Target, a DUF4116 domain-containing protein from Fusobacterium (possibly just one domain of it): MKGEKMIRKVSLEEFKKNVFLFPYLKKENKTTEQVNFALDEIEKQNSIYKSEKKIFLKNEGYNFVHFLFCNEIQENEDLRKNVELALRGINYDEFFITAFDDIVKQDKRVLMALAERKDYRLRFCLSEEQKEDVELLKEIISRYPSIFLGLSTKLKENKELKVIYEKNK

Starting minibinder: SLEDMMPPDLLKKAREYMKAMKLGKKLVKEMLPDVKDEVILDYIKQELEQIAENSIKEKGKGPTEEELKEYLRKVRKELE

Here is the predicted structure of the unmutated complex.
């Protein structure tokens, strides 16, 4: 580890001029406010990006959103427990959810957002209790019918779930 | 441009991830052409994404073609 670079921390002023410097902020400045500021700036530039047709980044959209923030979210309890941040991030890259705590993954709003996008990771977000929650599963299956196929035999025999699956498949 | 603003390490990670996912999608078409079940295909996609992320975190590079083929051969065997 001798020779490891000493990396200068970036001021908030420097970060606001280039939001891709977020990972280099001091830890106390890696806040929800600064993540939202960065996302706001990326959205503004994304509008400009679409008009300039940078094919590498255009075709993948915000794929780098996860890599920009993933370690920082995982290391910061306030961030990895922030449901609103998760909801915002998965709109651009549903892989973003993997950076968050189970309590966020198990939040009904997050589950419905994943269901709307047909994201298979939804199956790994449910708690053991939620996997048996018929009322929750009805809402999920109405949005993402194929989830029904992975349920237990007991749940597959549930009439209400069957009806919703058959109606929405 | 966004490329000019991105730190080199972040840009490299993004490029490695996209390269891995493009290759993985190609290999699914080549090695699992008969798999039509959306549940299975979605699961495979998620596993490929996790493999790519883990490889980049651990090695700084995406998985090799052979590593992806090895995973998909295991999937083929489990489907039989």
């Amino acid at each position: 580890m001798k020779g490891e670079k000493m990396i200068r921390k970036v001021s908030l002023e420097e970060f606001k001029k280039n939001v891709f410097l977020f990972p280099y902020l001091k830890k106390e400045n890696k806040t929800t406010e600064q993540v939202n500021f960065a996302l706001d700036e990326i959205e503004k530039q994304n509008s400009i990006y679409k008009s300039e047709k940078k094919i590498f980044l255009k075709n993948e959209g915000y794929n780098f959103v996860h890599f920009l923030f993933c370690n920082e979210i995982q290391e910061n309890e306030d961030l990895r427990k922030n449901v609103e941040l998760a909801l915002r991030g998965i709109n651009y890259d549903e892989f973003f959810i993997t950076a968050f705590d189970d309590i966020v993954k198990q939040d009904k709003r997050v589950l419905m957002a994943l269901a709307e996008r047909k994201d298979y990771r939804l199956r790994f977000c449910l708690s053991e209790e939620q996997k048996e929650d018929v009322e929750l599963l009805k809402e999920i299956i109405s949005r993402y019918p194929s989830i029904f196929l992975g349920l237990s035999t007991k749940l597959k025999e549930n009439k209400e779930l069957k009806v919703i699956y058959e109606k929405n498949k | 441009s966004l490329e000019d603003m991105m730190p080199p390490d972040l840009l490299k990670k993004a490029r490695e991830y996209m390269k891995a996912m493009k290759l993985g999608k190609k290999l699914v078409k080549e090695m699992l052409p008969d798999v039509k079940d959306e549940v299975i295909l979605d699961y495979i996609k998620q596993e490929l994404e996790q493999i790519a992320e883990n490889s980049i975190k651990e090695k700084g590079k995406g998985p090799t073609e052979e590593e992806l083929k090895e995973y998909l051969r295991k999937v083929r065997k489990e489907l039989e």

However plausible they look, all the structures and binding effects here are computed, not measured.

## Candidate 1: M31→L + E53→K

Honestly, the M31→L + E53→K mutant looks like a wash in the prediction. The starting binder has no reliable placement on the target to compare with. In the mutant, K53 in helix 2 rests against target H66, while L31 in helix 1 finds no consistent partner. The start remains the running best.

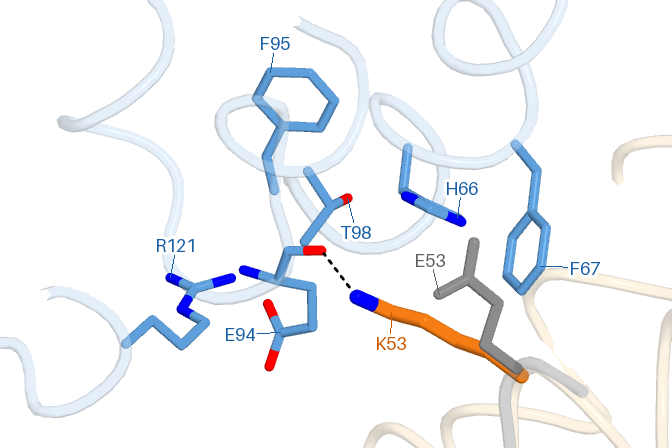
E53→K near target H66, F95 and T98, with the old side chain gray, the new one orange and target residues blue. Throughout, dashed lines are the polar contacts of just the one model drawn; a bond that most other predictions lack is treated as absent in the text.

## Candidate 2: P7→M

P7→M appears detrimental to predicted binding. Methionine is more flexible than the proline it replaces in the binder's N-terminal loop, but neither version docks convincingly, so contacts can't explain the drop.

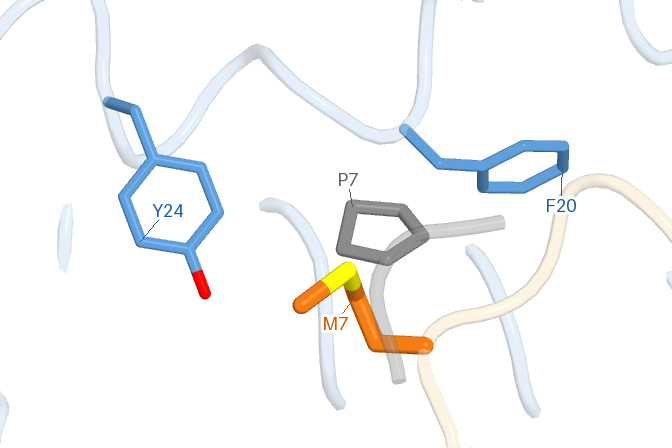
P7→M beside target F20 and Y24.

## Candidate 3: E3→Y + L10→Y

My guess from the prediction is that E3→Y + L10→Y weakens binding. The loop and helix 1 each gain a bulky aromatic, yet the binder's placement stays uncertain, leaving no contacts to interpret.

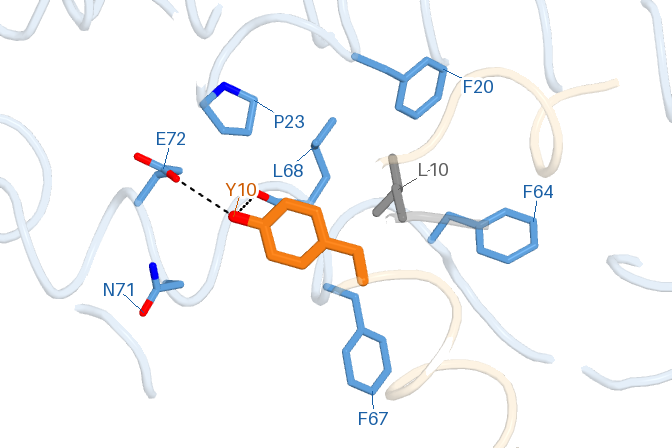
L10→Y near target F20, F64, F67 and L68.

## Candidate 4: Q46→H

Carrying Q46→H, the binder is predicted to attach far more firmly. It now settles into a definite position, with H46 in helix 2 against target F124. A flat imidazole ring plausibly suits that aromatic neighbor better than a flexible amide does. This becomes the running best.

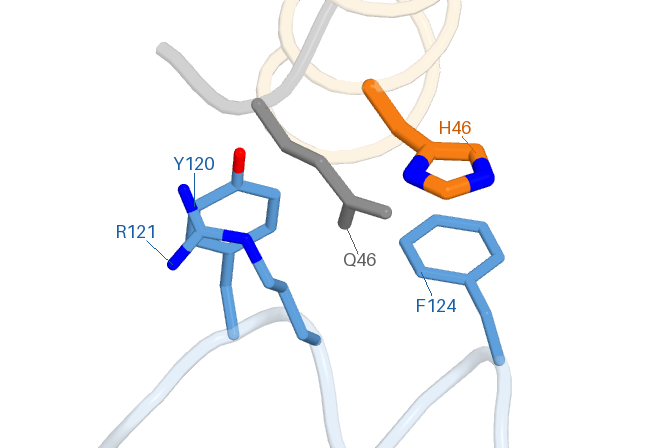
Q46→H with target Y120, R121 and F124.

## Candidate 5: K13→E + V39→F

Relative to the running best, K13→E + V39→F weakens the modelled association. K13 in helix 1 lies against target F67, a contact the shorter, acidic glutamate loses. In helix 2, V39 touches target L149 and G150, whereas phenylalanine trades L149 for R123. Either change could be responsible.

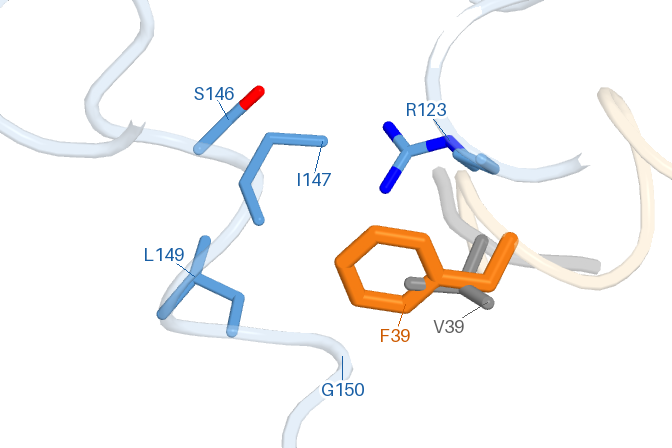
V39→F near target R123, L149 and G150.

## Candidate 6: L2→E + V39→Q

For L2→E + V39→Q, the model expects binding to fall. The binder's L2 nestles among target F20, Q45, Y49 and F56, with a backbone hydrogen bond to Y49. Glutamate gives all that up and touches only target L57, as you might expect of a charge at a largely aromatic patch. Q39 keeps target G150 but loses L149.

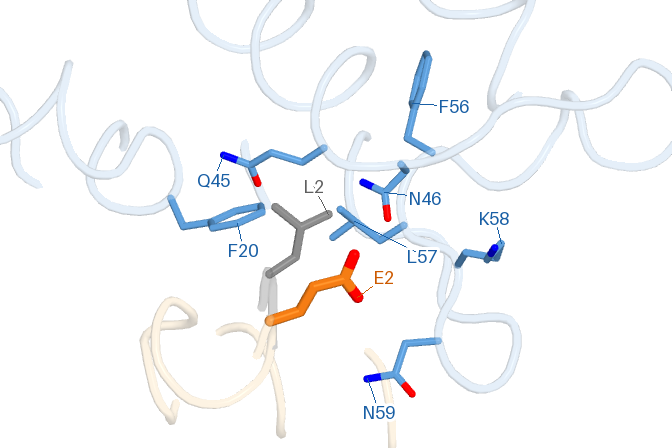
L2→E near target F20, Q45, F56 and L57.

## Candidate 7: H46→D + E49→D

Honestly, the H46→D + E49→D mutant looks like a big step backward in predicted binding. The binder no longer docks reliably. Aspartate removes the ring that meets target F124. It may also be too short to replace E49, which touches target F95, hydrogen-bonds to Y120 and forms a salt bridge with R121. The two effects can't be separated here.

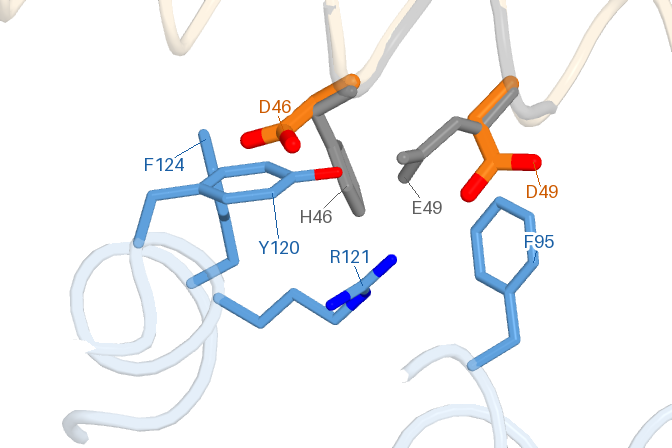
H46→D + E49→D laid onto the earlier design's pose, with target F95, Y120, R121 and F124.

## Candidate 8: D42→W

D42→W appears severely detrimental to predicted binding. D42, in helix 2, sits against target Y120 and forms a salt bridge with R123. Tryptophan keeps Y120 and reaches target S146 and I147, but the bridge is gone, as is the one from binder E38 to R123. Extra surface evidently doesn't pay for the lost charge pairing.

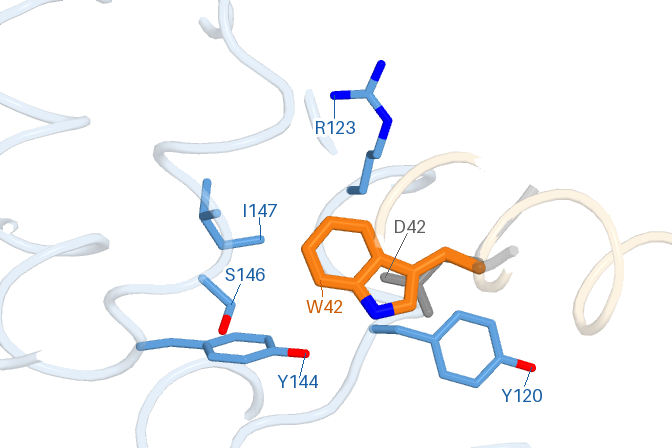
D42→W among target Y120, R123, S146 and I147.

## Candidate 9: D42→L

My guess, going by the model, is that D42→L greatly weakens binding. Leucine is much closer to aspartate in size, yet retains only target Y120. Binder E38 lets go of target R123 and S146, and binder K13 leaves target F67. That points to lost polar pairing more than to tryptophan's bulk.

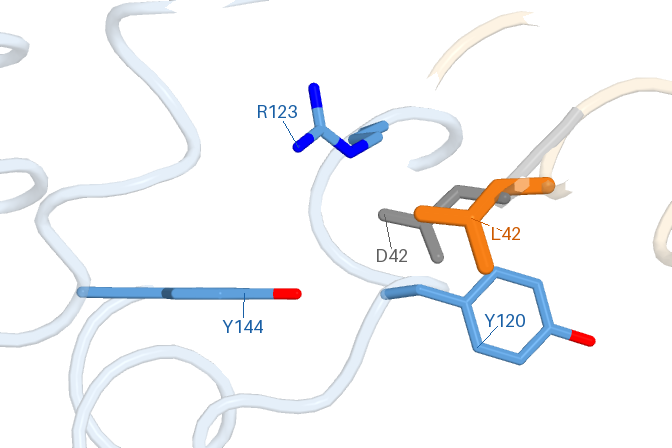
D42→L beside target Y120 and R123.

## Candidate 10: Y17→F + K45→M

Carrying Y17→F + K45→M, the binder is expected to attach more firmly. In helix 1, Y17 touches target F67, while F17 also reaches N63 and F95. M45 in helix 2 keeps lysine's contact with target Y120, and binder E49 now leans on that ring too. Shedding a hydroxyl and a charge probably suits these aromatic surroundings, though neither mutation is tested alone. Both join H46 in the new running best.

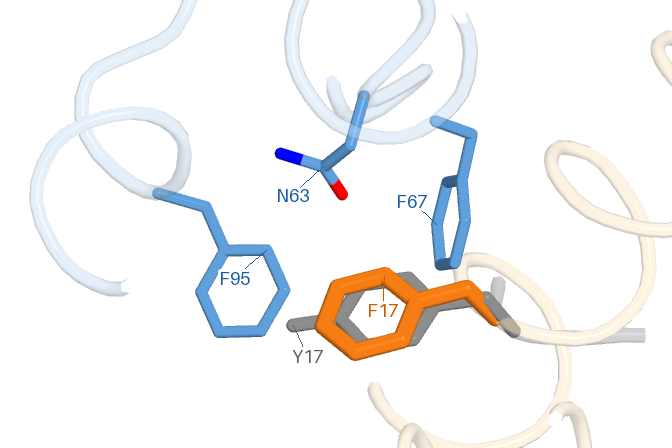
Y17→F with target N63, F67 and F95.

## Candidate 11: L11→F + V39→L

Relative to the running best, L11→F + V39→L weakens the predicted association. L11 in helix 1 has no lasting target contact, and phenylalanine only grazes target Y62. Like F39 earlier, L39 swaps target L149 for R123. Binder L2 also loses target Q45, and binder D9 its hydrogen bond to target Y24. Compact valine may fit best at 39, but every replacement comes with a second mutation.

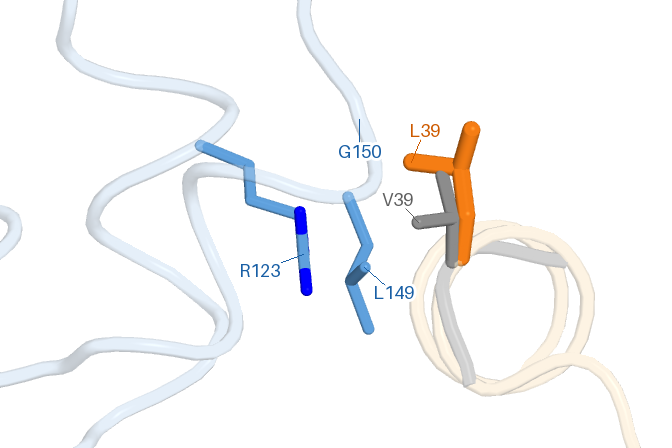
V39→L near target R123, L149 and G150.

## Candidate 12: D42→E + E49→Q

For D42→E + E49→Q, the model expects binding to fall sharply. E42 preserves the salt bridge with target R123. Q49 still touches target F95, but loses Y120 and offers R121 only a neutral hydrogen bond. Binder L10, F17 and M45 also lose target F20, N63 and Y120, respectively. I suspect the missing charge at 49, although the longer acid at 42 could also shift the helix.

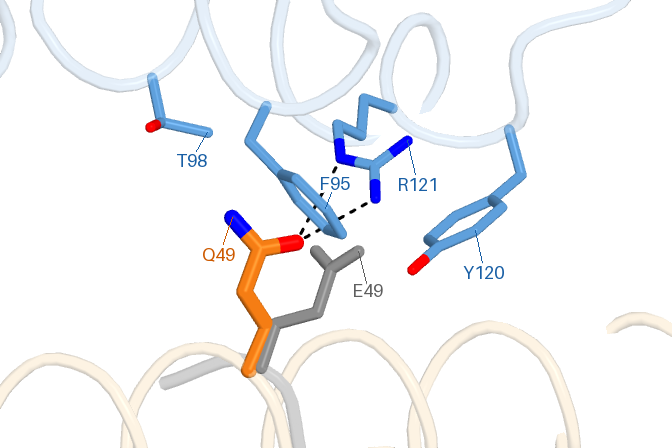
E49→Q with target F95, Y120 and R121.

## Candidate 13: M5→H

Honestly, the M5→H mutant looks like a wash in the model. Histidine at this loop position keeps the backbone hydrogen bond to target N18 and the contact with F20. Methionine's packing against N18 disappears, as does the bond from binder D9 to target Y24, apparently at little cost. The running best keeps M5.

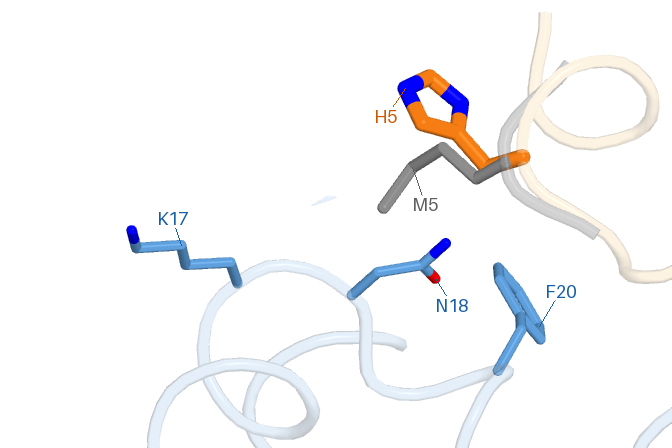
M5→H beside target N18 and F20.

## Candidate 14: M5→L + H46→F

M5→L + H46→F appears inconsequential for predicted binding. L5 loses target N18 but holds F20, while F46 keeps target F124 and adds Y120. This suggests that a ring matters more at 46 than histidine's nitrogens do, unless the two mutations offset each other. Neither is carried forward.

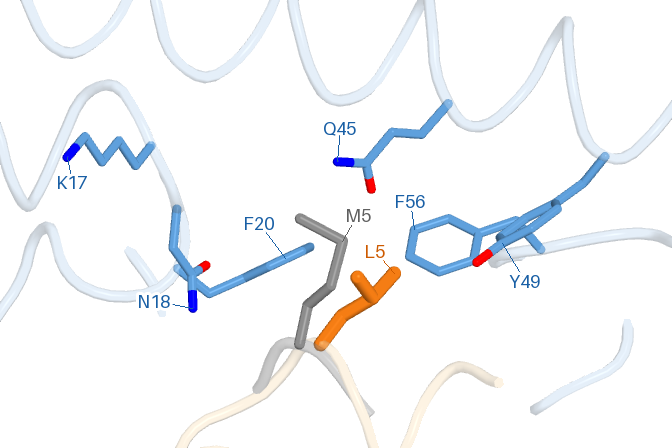
M5→L near target N18 and F20.

## Candidate 15: M5→N + E53→K

My guess from the modelling is that M5→N + E53→K weakens binding. N5 retains target N18 but loses F20, which both tolerated replacements keep, and binder L10 slips off F20 as well. E53 hydrogen-bonds to target H66 and touches F95, whereas lysine bonds to T98 instead. Binder M18 picks up target N63. K53 also features in the neutral first candidate, but that poorly docked background hardly clears it here.

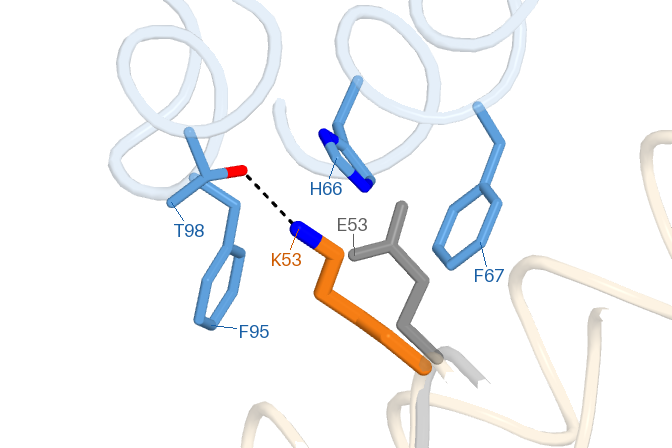
E53→K near target H66, F95 and T98.

## Candidate 16: R15→Y + F17→I

Carrying R15→Y + F17→I, the binder is predicted to attach less firmly. R15 in helix 1 lies against target Y62, which tyrosine fails to engage. I17 keeps target F67 and F95 but misses N63. Binder M18 trades target Y62 for E60, and binder E49 loses its packing against target Y120. The looser hold around Y62 and N63 is a plausible cause.

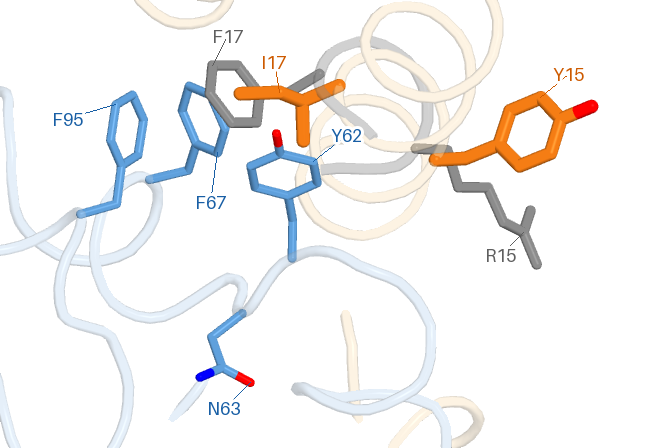
R15→Y + F17→I with target Y62, N63, F67 and F95.

## Candidate 17: A14→N + D42→S

Relative to the running best, A14→N + D42→S weakens the computed association. In helix 1, A14 touches target Y62, while the larger asparagine meets F64 instead. S42 keeps target Y120 and replaces the R123 salt bridge with a hydrogen bond. That remaining polar link may be why the drop is milder than with tryptophan or leucine, though the background differs too.

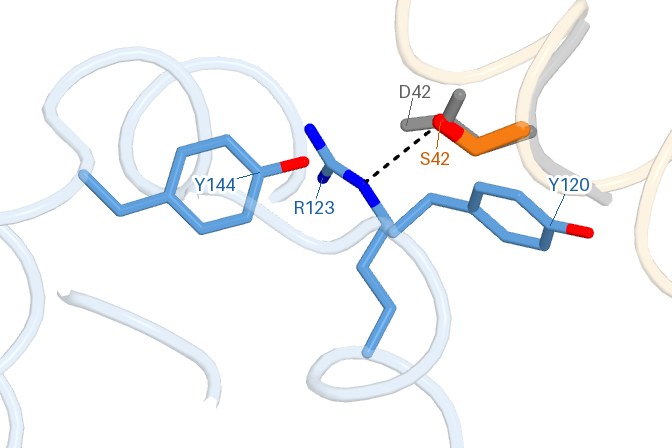
D42→S beside target Y120 and R123.

## What this target wants

The overall best is candidate 10, carrying Y17→F + K45→M + Q46→H, with a confidently modelled interface and far better predicted binding than the start: SLEDMMPPDLLKKAREFMKAMKLGKKLVKEMLPDVKDEVILDYIMHELEQIAENSIKEKGKGPTEEELKEYLRKVRKELE

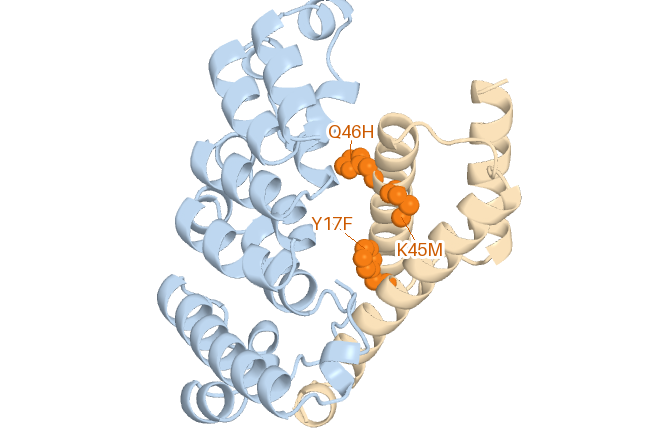
The final complex, with the target pale blue, the binder pale orange and side chains that differ from the start as orange spheres.

On binder helix 2, the predictions favor a ring at 46 against target F124, flanked by acids: D42, supported by E38, for target R123, and E49 for target R121. The evidence is clearest at 42 and 46, where single mutations isolate the effect. They also lean toward V39 at target L149, M45 at target Y120 and E53 at target H66.

Along the binder's loop and helix 1, they favor mostly nonpolar side chains on the target's aromatics: L2, M6, P7 and L10 around F20, and F17 against F67 and F95. Position 5 accepts methionine, histidine or leucine, all of which reach target F20. Binder K13 on target F67, and A14 and R15 on target Y62, look worth keeping.

Above all, the predictions argue against a hydrophobe at binder position 42. Paired mutations also caution against a charge at 2, a larger residue at 39, losing the ring at 17 or 46, and shortening or neutralizing E49.